The target is a bacterial flavodoxin-like domain-containing protein.

Target sequence: MKQLVVYSSRSGNTKKLAEFIFSRLDGDKEIKSIDKAPDPAGYDMVAVGFWFKAGQPDPDSQEYLKKCAAAAGKLFLFATHGSAANSDYAAIGMNRARELAAGAQIVGCFDCPGEVSAKTLENAANKDPQPVWLKDAPAAKGHPNSDDFYKLAEALEEAGLVEKRQPPEKGMFV

Starting binder sequence: QEGKKVSREFLERFLSLFSVFMEDFEKRMKNPGEYSPESNRGFFRAFMDFLESFLRQLEERLKNQ

Structure prediction before any mutation:
Amino acid sequence: MKQLVVYSSRSGNTKKLAEFIFSRLDGDKEIKSIDKAPDPAGYDMVAVGFWFKAGQPDPDSQEYLKKCAAAAGKLFLFATHGSAANSDYAAIGMNRARELAAGAQIVGCFDCPGEVSAKTLENAANKDPQPVWLKDAPAAKGHPNSDDFYKLAEALEEAGLVEKRQPPEKGMFV
Amino acid sequence: QEGKKVSREFLERFLSLFSVFMEDFEKRMKNPGEYSPESNRGFFRAFMDFLESFLRQLEERLKNQ
Repeated sequence: MKQLVVYSSRSGNTKKLAEFIFSRLDGDKEIKSIDKAPDPAGYDMVAVGFWFKAGQPDPDSQEYLKKCAAAAGKLFLFATHGSAANSDYAAIGMNRARELAAGAQIVGCFDCPGEVSAKTLENAANKDPQPVWLKDAPAAKGHPNSDDFYKLAEALEEAGLVEKRQPPEKGMFV
Repeated sequence: QEGKKVSREFLERFLSLFSVFMEDFEKRMKNPGEYSPESNRGFFRAFMDFLESFLRQLEERLKNQ
């Protein structure tokens, strides 16, 4: 099974998720930044990571997702955003990614907050109108973190991409 | 084949992820009342899974050198 992890990342948040996914995958695997990404058709599984720009996947990721729509392999989607977990902003962006990859075998999705730099916060505060994610940016502080990694591992297990973590044996002190 | 060795990239990826866990560990140690027992168990489980996966891959790469 030939596996590829592709990420598009501006501040390193999505790259952290991509590196975590890559570390958990077993077997034949590659990791590439999106500017160096090979054609997805050559892989049995592709995990594509993106960040949000104007409520959508970033432009490079949009183009790559369209290529994934025509690929026969499995597709896993992941992203970071400057909003709160489970926000409408996050859901809209993830739904757009699903639309762009329509026709692909999407086996799972994951998103989490990613801390927004002070400069990006300042620029956003000066816009009229202010971006909808700005009100939730304080909730993105400190993300991605180990709780995000734990939930990502659960999403990978549910997608069948990694083995489920073993429960304790009977007689939990063995 | 080129990704079957203990490379600089392999080690840098480990250190990048390890630092995330260490930062969270420090926060939990400095602010114990801010984290539930369930949250702390989730943290330690994720960290142990990360280390186990790293050690497994490290052993495999050492066999290829």

Every structure and every effect on binding described here is computed, and none has been measured.

The first variant makes two edits in the binder's first helix, S16P and R28H. The starting design has no reliable placement on the target, so neither old residue has contacts to assign. The variant ranks worse and is set aside. Its placement is also uncertain; proline may disrupt the helix, but the two edits cannot be judged separately.

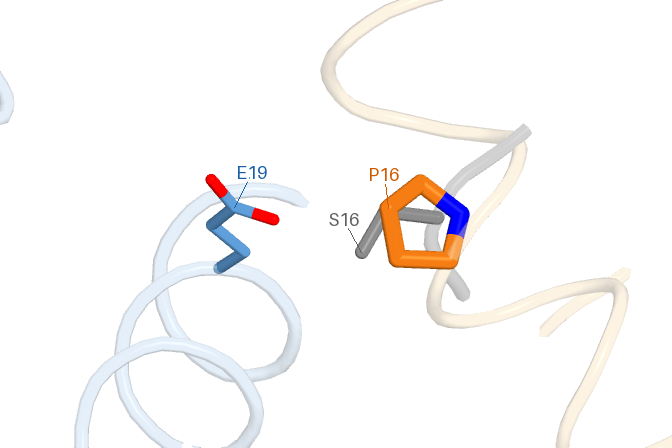
S16P near target Glu19, with the old side chain in gray, the new one in orange and target residues in blue. Throughout, dashed lines are the polar contacts of just the one model drawn; a bond that most other predictions lack is treated as absent in the text.

R13F replaces a first-helix arginine whose partners are likewise unknown. This variant scores below the starting design. It too lacks a dependable pose, leaving no contacts to explain the result.

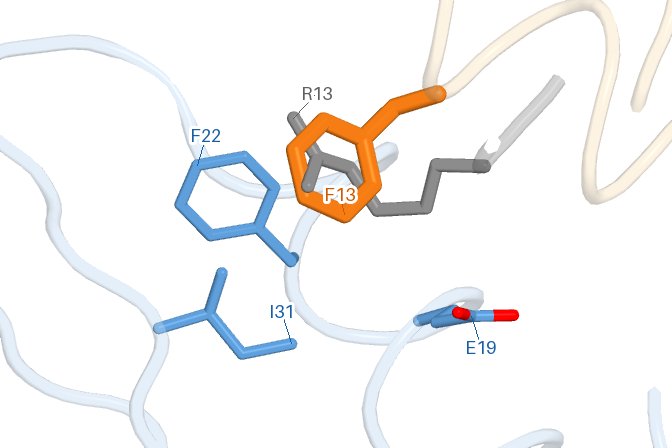
R13F with target Glu19, Phe22 and Ile31.

In the second helix, A46T changes an alanine that has no assignable contacts. The variant comes out far ahead in the prediction and becomes the best design so far. The binder now takes a defined position, with its Thr46 against target Phe20 and Phe149. The somewhat larger, branched side chain probably fits this aromatic patch more closely than alanine can.

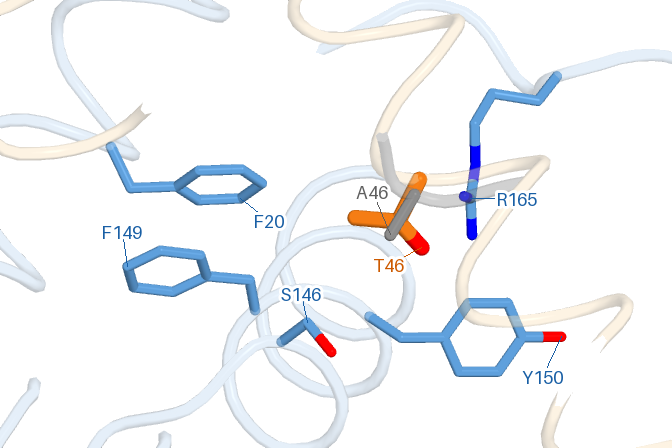
A46T with target Phe20, Phe149 and Tyr150.

Q57E alters a second-helix glutamine that hydrogen-bonds to target Lys29 and to the backbone of target Ser23. The edit is predicted to stabilize the complex and is kept. Binder Glu57 forms a salt bridge with Lys29, an attraction that appears to outweigh the backbone hydrogen bonds to Ser23 lost both here and at binder Ser53.

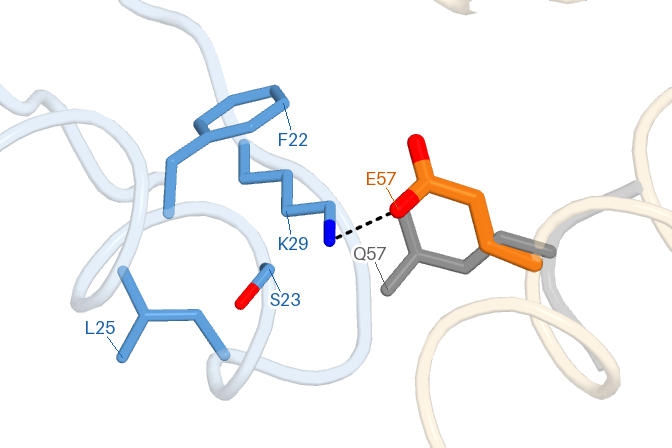
Q57E with target Phe22, Ser23 and Lys29.

R45W and E57W put two tryptophans into the second helix. Binder Arg45 rests against target Arg165 and hydrogen-bonds to the backbone there and at Gln166, while binder Glu57 pairs with target Lys29. The variant ranks far worse. Trp45 lies along target Tyr150 and Arg165 through Pro168, but Trp57 only grazes target Phe22 and Lys29. Losing the polar bonds plausibly costs more than the added bulk returns, though neither edit is isolated.

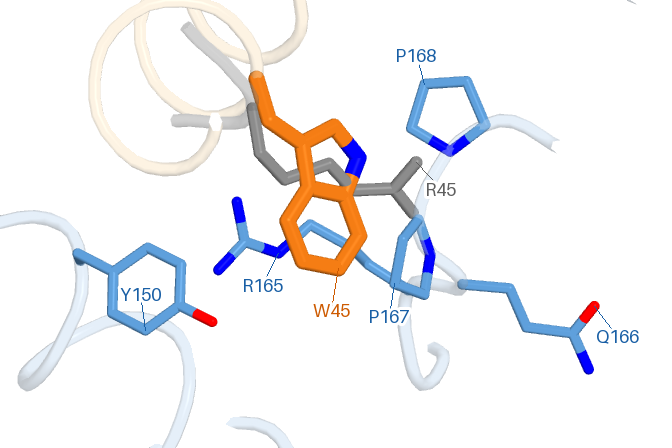
R45W with target Tyr150 and Arg165 through Pro168.

At the binder's N-terminus, Q1N shortens a glutamine that has no lasting contact with the target. The prediction is essentially unchanged, and Gln1 stays. Asparagine finds no partner either, which fits the neutral result.

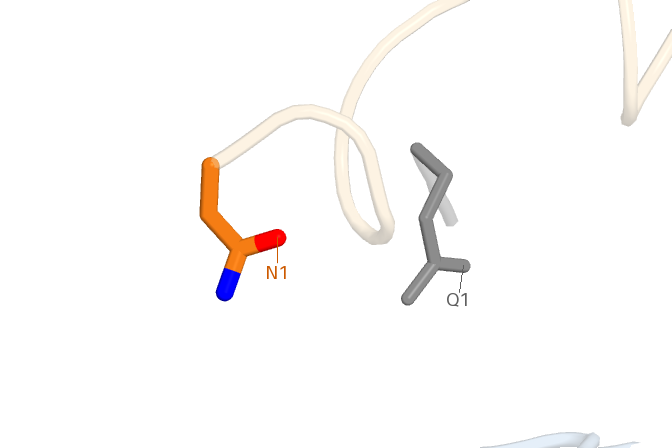
Q1N, with the old binder overlaid on the new pose and no target residue near enough to draw.

Q1W gives the same unengaged position a large aromatic ring. It scores below the best design so far. Trp1 makes no persistent contact, and binder Arg45 loses its hydrogen bond to the backbone of target Arg165, but the contacts do not show how the edit would cause this.

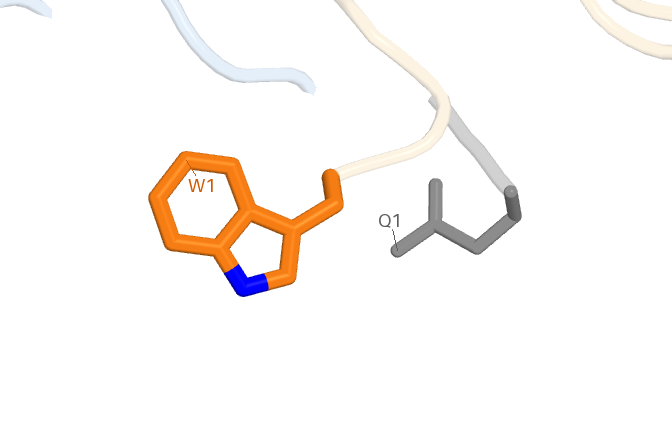
Q1W, with the old binder overlaid on the new pose and no target residue within drawing range.

D49N removes the charge from a second-helix aspartate that lies against target Arg165. The variant comes out behind in the prediction. Binder Asn49 keeps that contact and adds a backbone hydrogen bond with the arginine, but a neutral amide probably complements the positive charge less well than a carboxylate.

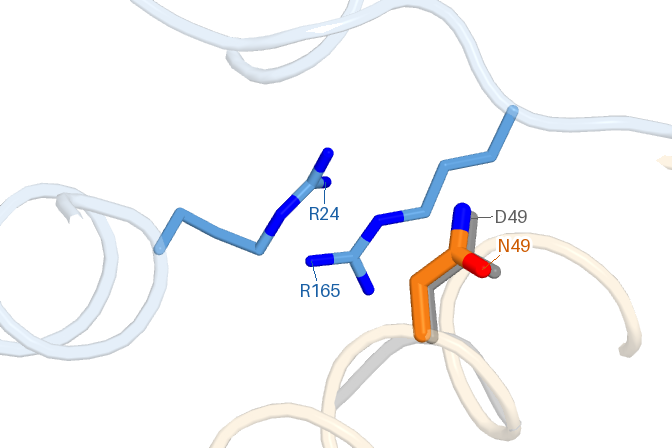
D49N with target Arg24 and Arg165.

S16R and V20I come together in the first helix, where binder Ser16 hydrogen-bonds to target Glu19 and binder Val20 sits against target Lys16, Asn145 and Phe149. The variant ranks better, and both edits are carried forward. Arg16 forms a salt bridge with Glu19, despite the nearby positive charge of target Lys15, and Ile20 keeps valine's partners. Binder Phe50 also meets target Ser23. The charge pair, fuller nonpolar packing or both may account for the gain.

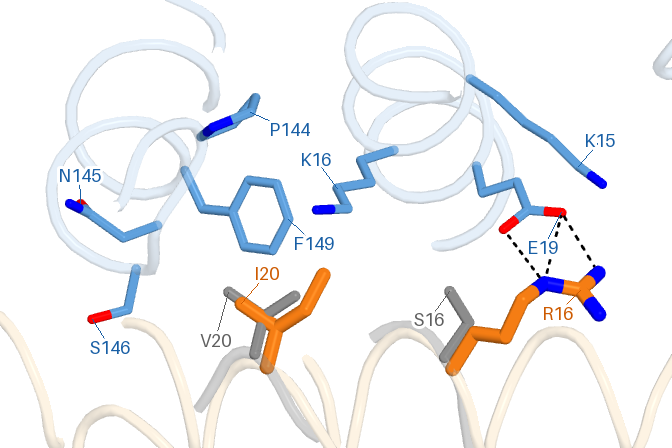
S16R and V20I with target Lys15, Lys16, Glu19, Asn145 and Phe149.

R13G removes a first-helix side chain that lies across target Glu19 and Phe22. The edit is predicted to destabilize the complex. Glycine hardly reaches Glu19, and new contacts at binder Phe21 and Ser53 apparently do not compensate. Lost packing and glycine's low helix propensity could both contribute.

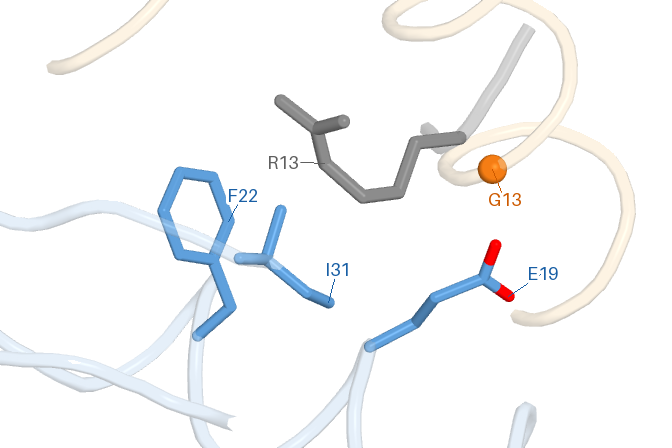
R13G with target Glu19, Phe22 and Ile31.

R16K and T46L change one residue in each helix: the arginine paired with target Glu19, and the threonine seated against target Phe20, Phe149 and Tyr150. Together they score far below the best design so far. Binder Lys16 loses the salt bridge yet remains near target Lys15, while Leu46 touches the same aromatic residues as threonine. Uncompensated repulsion or crowding by leucine could be responsible, and this variant cannot distinguish them.

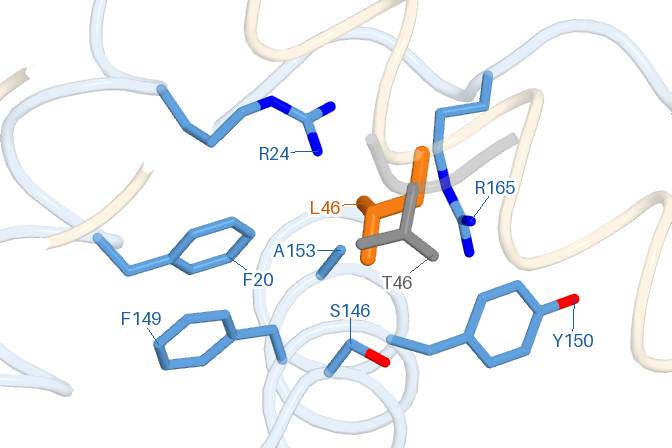
T46L with target Phe20, Phe149 and Tyr150.

I20A shrinks the isoleucine that meets target Lys16, Asn145 and Phe149, and the accompanying S39E replaces a second-helix serine that just brushes target Asp147. The pair ranks worse. Binder Ala20 retains only a glancing contact with Phe149, and Glu39 has no stable partner. Reduced packing is a likely cause, although an acid near Asp147 may also be unfavorable.

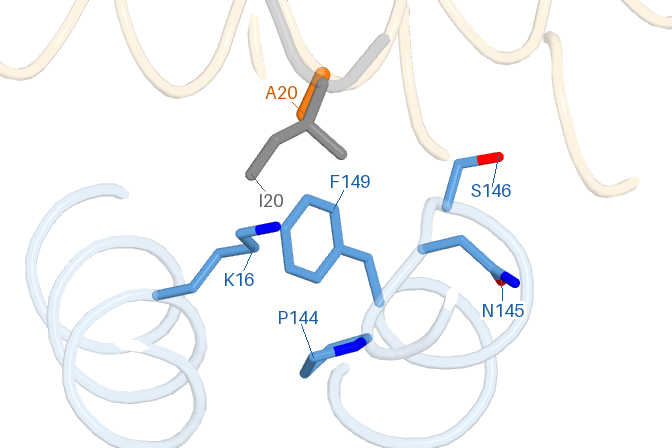
I20A with target Lys16, Asn145 and Phe149.

R16D reverses the charge of the binder arginine that bridges to target Glu19 beside target Lys15. In the prediction, this variant comes out behind. Asp16 still touches Glu19, but both are negative, so repulsion presumably replaces attraction.

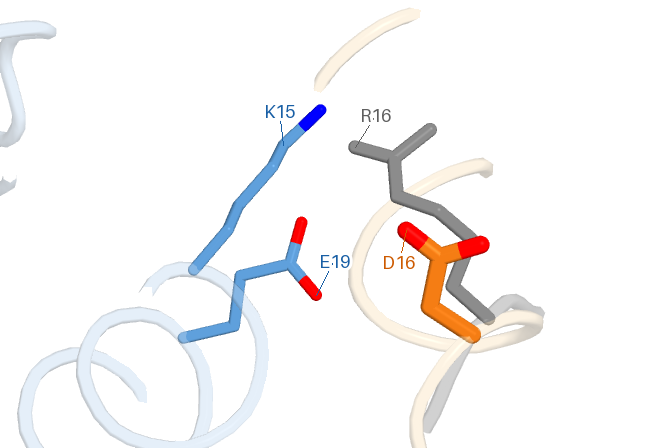
R16D with target Lys15 and Glu19.

R56N replaces a second-helix arginine that forms a salt bridge with target Asp26. The variant scores about level with the best design so far, which keeps Arg56. Binder Asn56 makes no sustained contact, suggesting that this bridge adds little, perhaps because it is exposed to solvent.

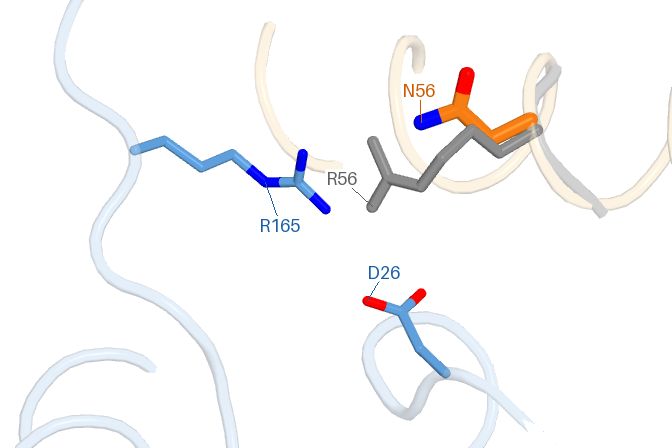
R56N with target Asp26 and Arg165.

D24K reverses the charge of a first-helix aspartate that sits against target Ser146, hydrogen-bonding to both its backbone and its side chain. The edit is predicted to destabilize the complex greatly. The binder can no longer be placed with confidence. Lysine cannot accept hydrogen bonds as a carboxylate does, so the edit probably removes an anchor that orients the helix.

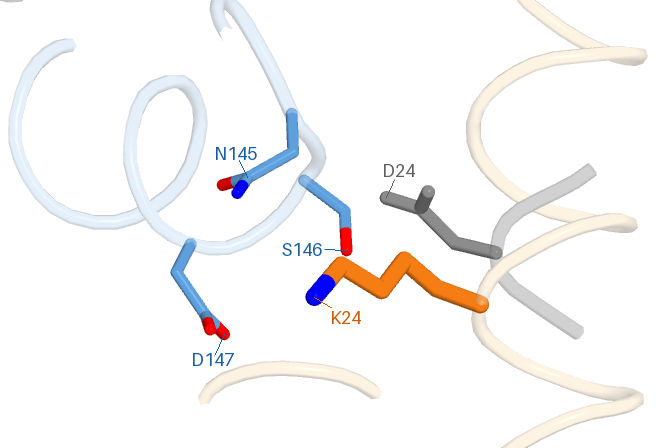
D24K with target Asn145, Ser146 and Asp147.

R16A trims the binder arginine that pairs with target Glu19 down to a methyl group. The variant ranks worse. Alanine scarcely contacts Glu19, which suggests that the salt bridge is worth more than relief from the like charge of target Lys15.

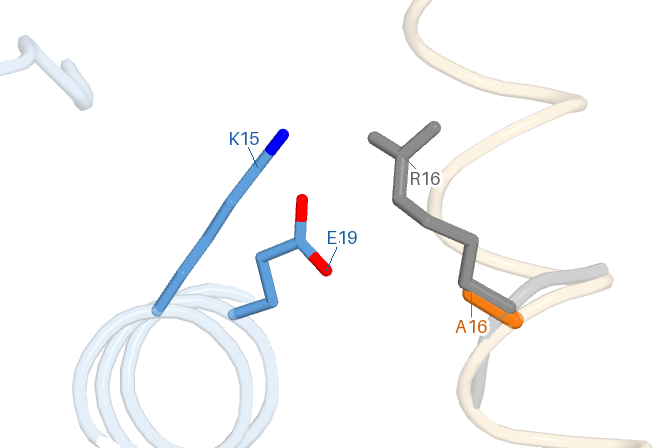
R16A with target Lys15 and Glu19.

The best design overall carries S16R, V20I, A46T and Q57E. It ranks far better than the starting design, and its interface is predicted with confidence.

Final binder sequence: QEGKKVSREFLERFLRLFSIFMEDFEKRMKNPGEYSPESNRGFFRTFMDFLESFLRELEERLKNQ

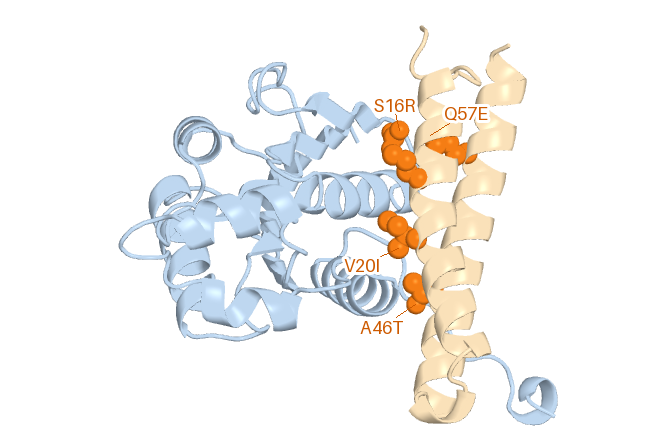
The final complex, with the target in pale blue, the binder in pale orange and the side chains that differ from the start as orange spheres.

The predictions favor a binder that covers the target's aromatic patch of Phe20, Phe149 and Tyr150. Threonine at binder position 46 gives the clearest gain from a single edit, and the nonpolar Leu17, Ile20 and Phe21 of the first helix join it around Phe149. Beyond this patch, they favor matched polar side chains on the binder: a hydrogen-bond acceptor, Asp24, for target Ser146; Arg16 for target Glu19; Asp49 for target Arg165; and Glu57 for target Lys29. The long side chain of binder Arg13 is useful across target Glu19 and Phe22, whereas positions 1 and 56 tolerate asparagine without benefit.

The single edits to avoid are lysine at binder position 24, aspartate or alanine at 16, glycine or phenylalanine at 13, a neutral amide at 49 and tryptophan at 1. The combinations R45W with E57W, R16K with T46L, I20A with S39E, and S16P with R28H are disfavored as pairs, with the share of each edit unresolved.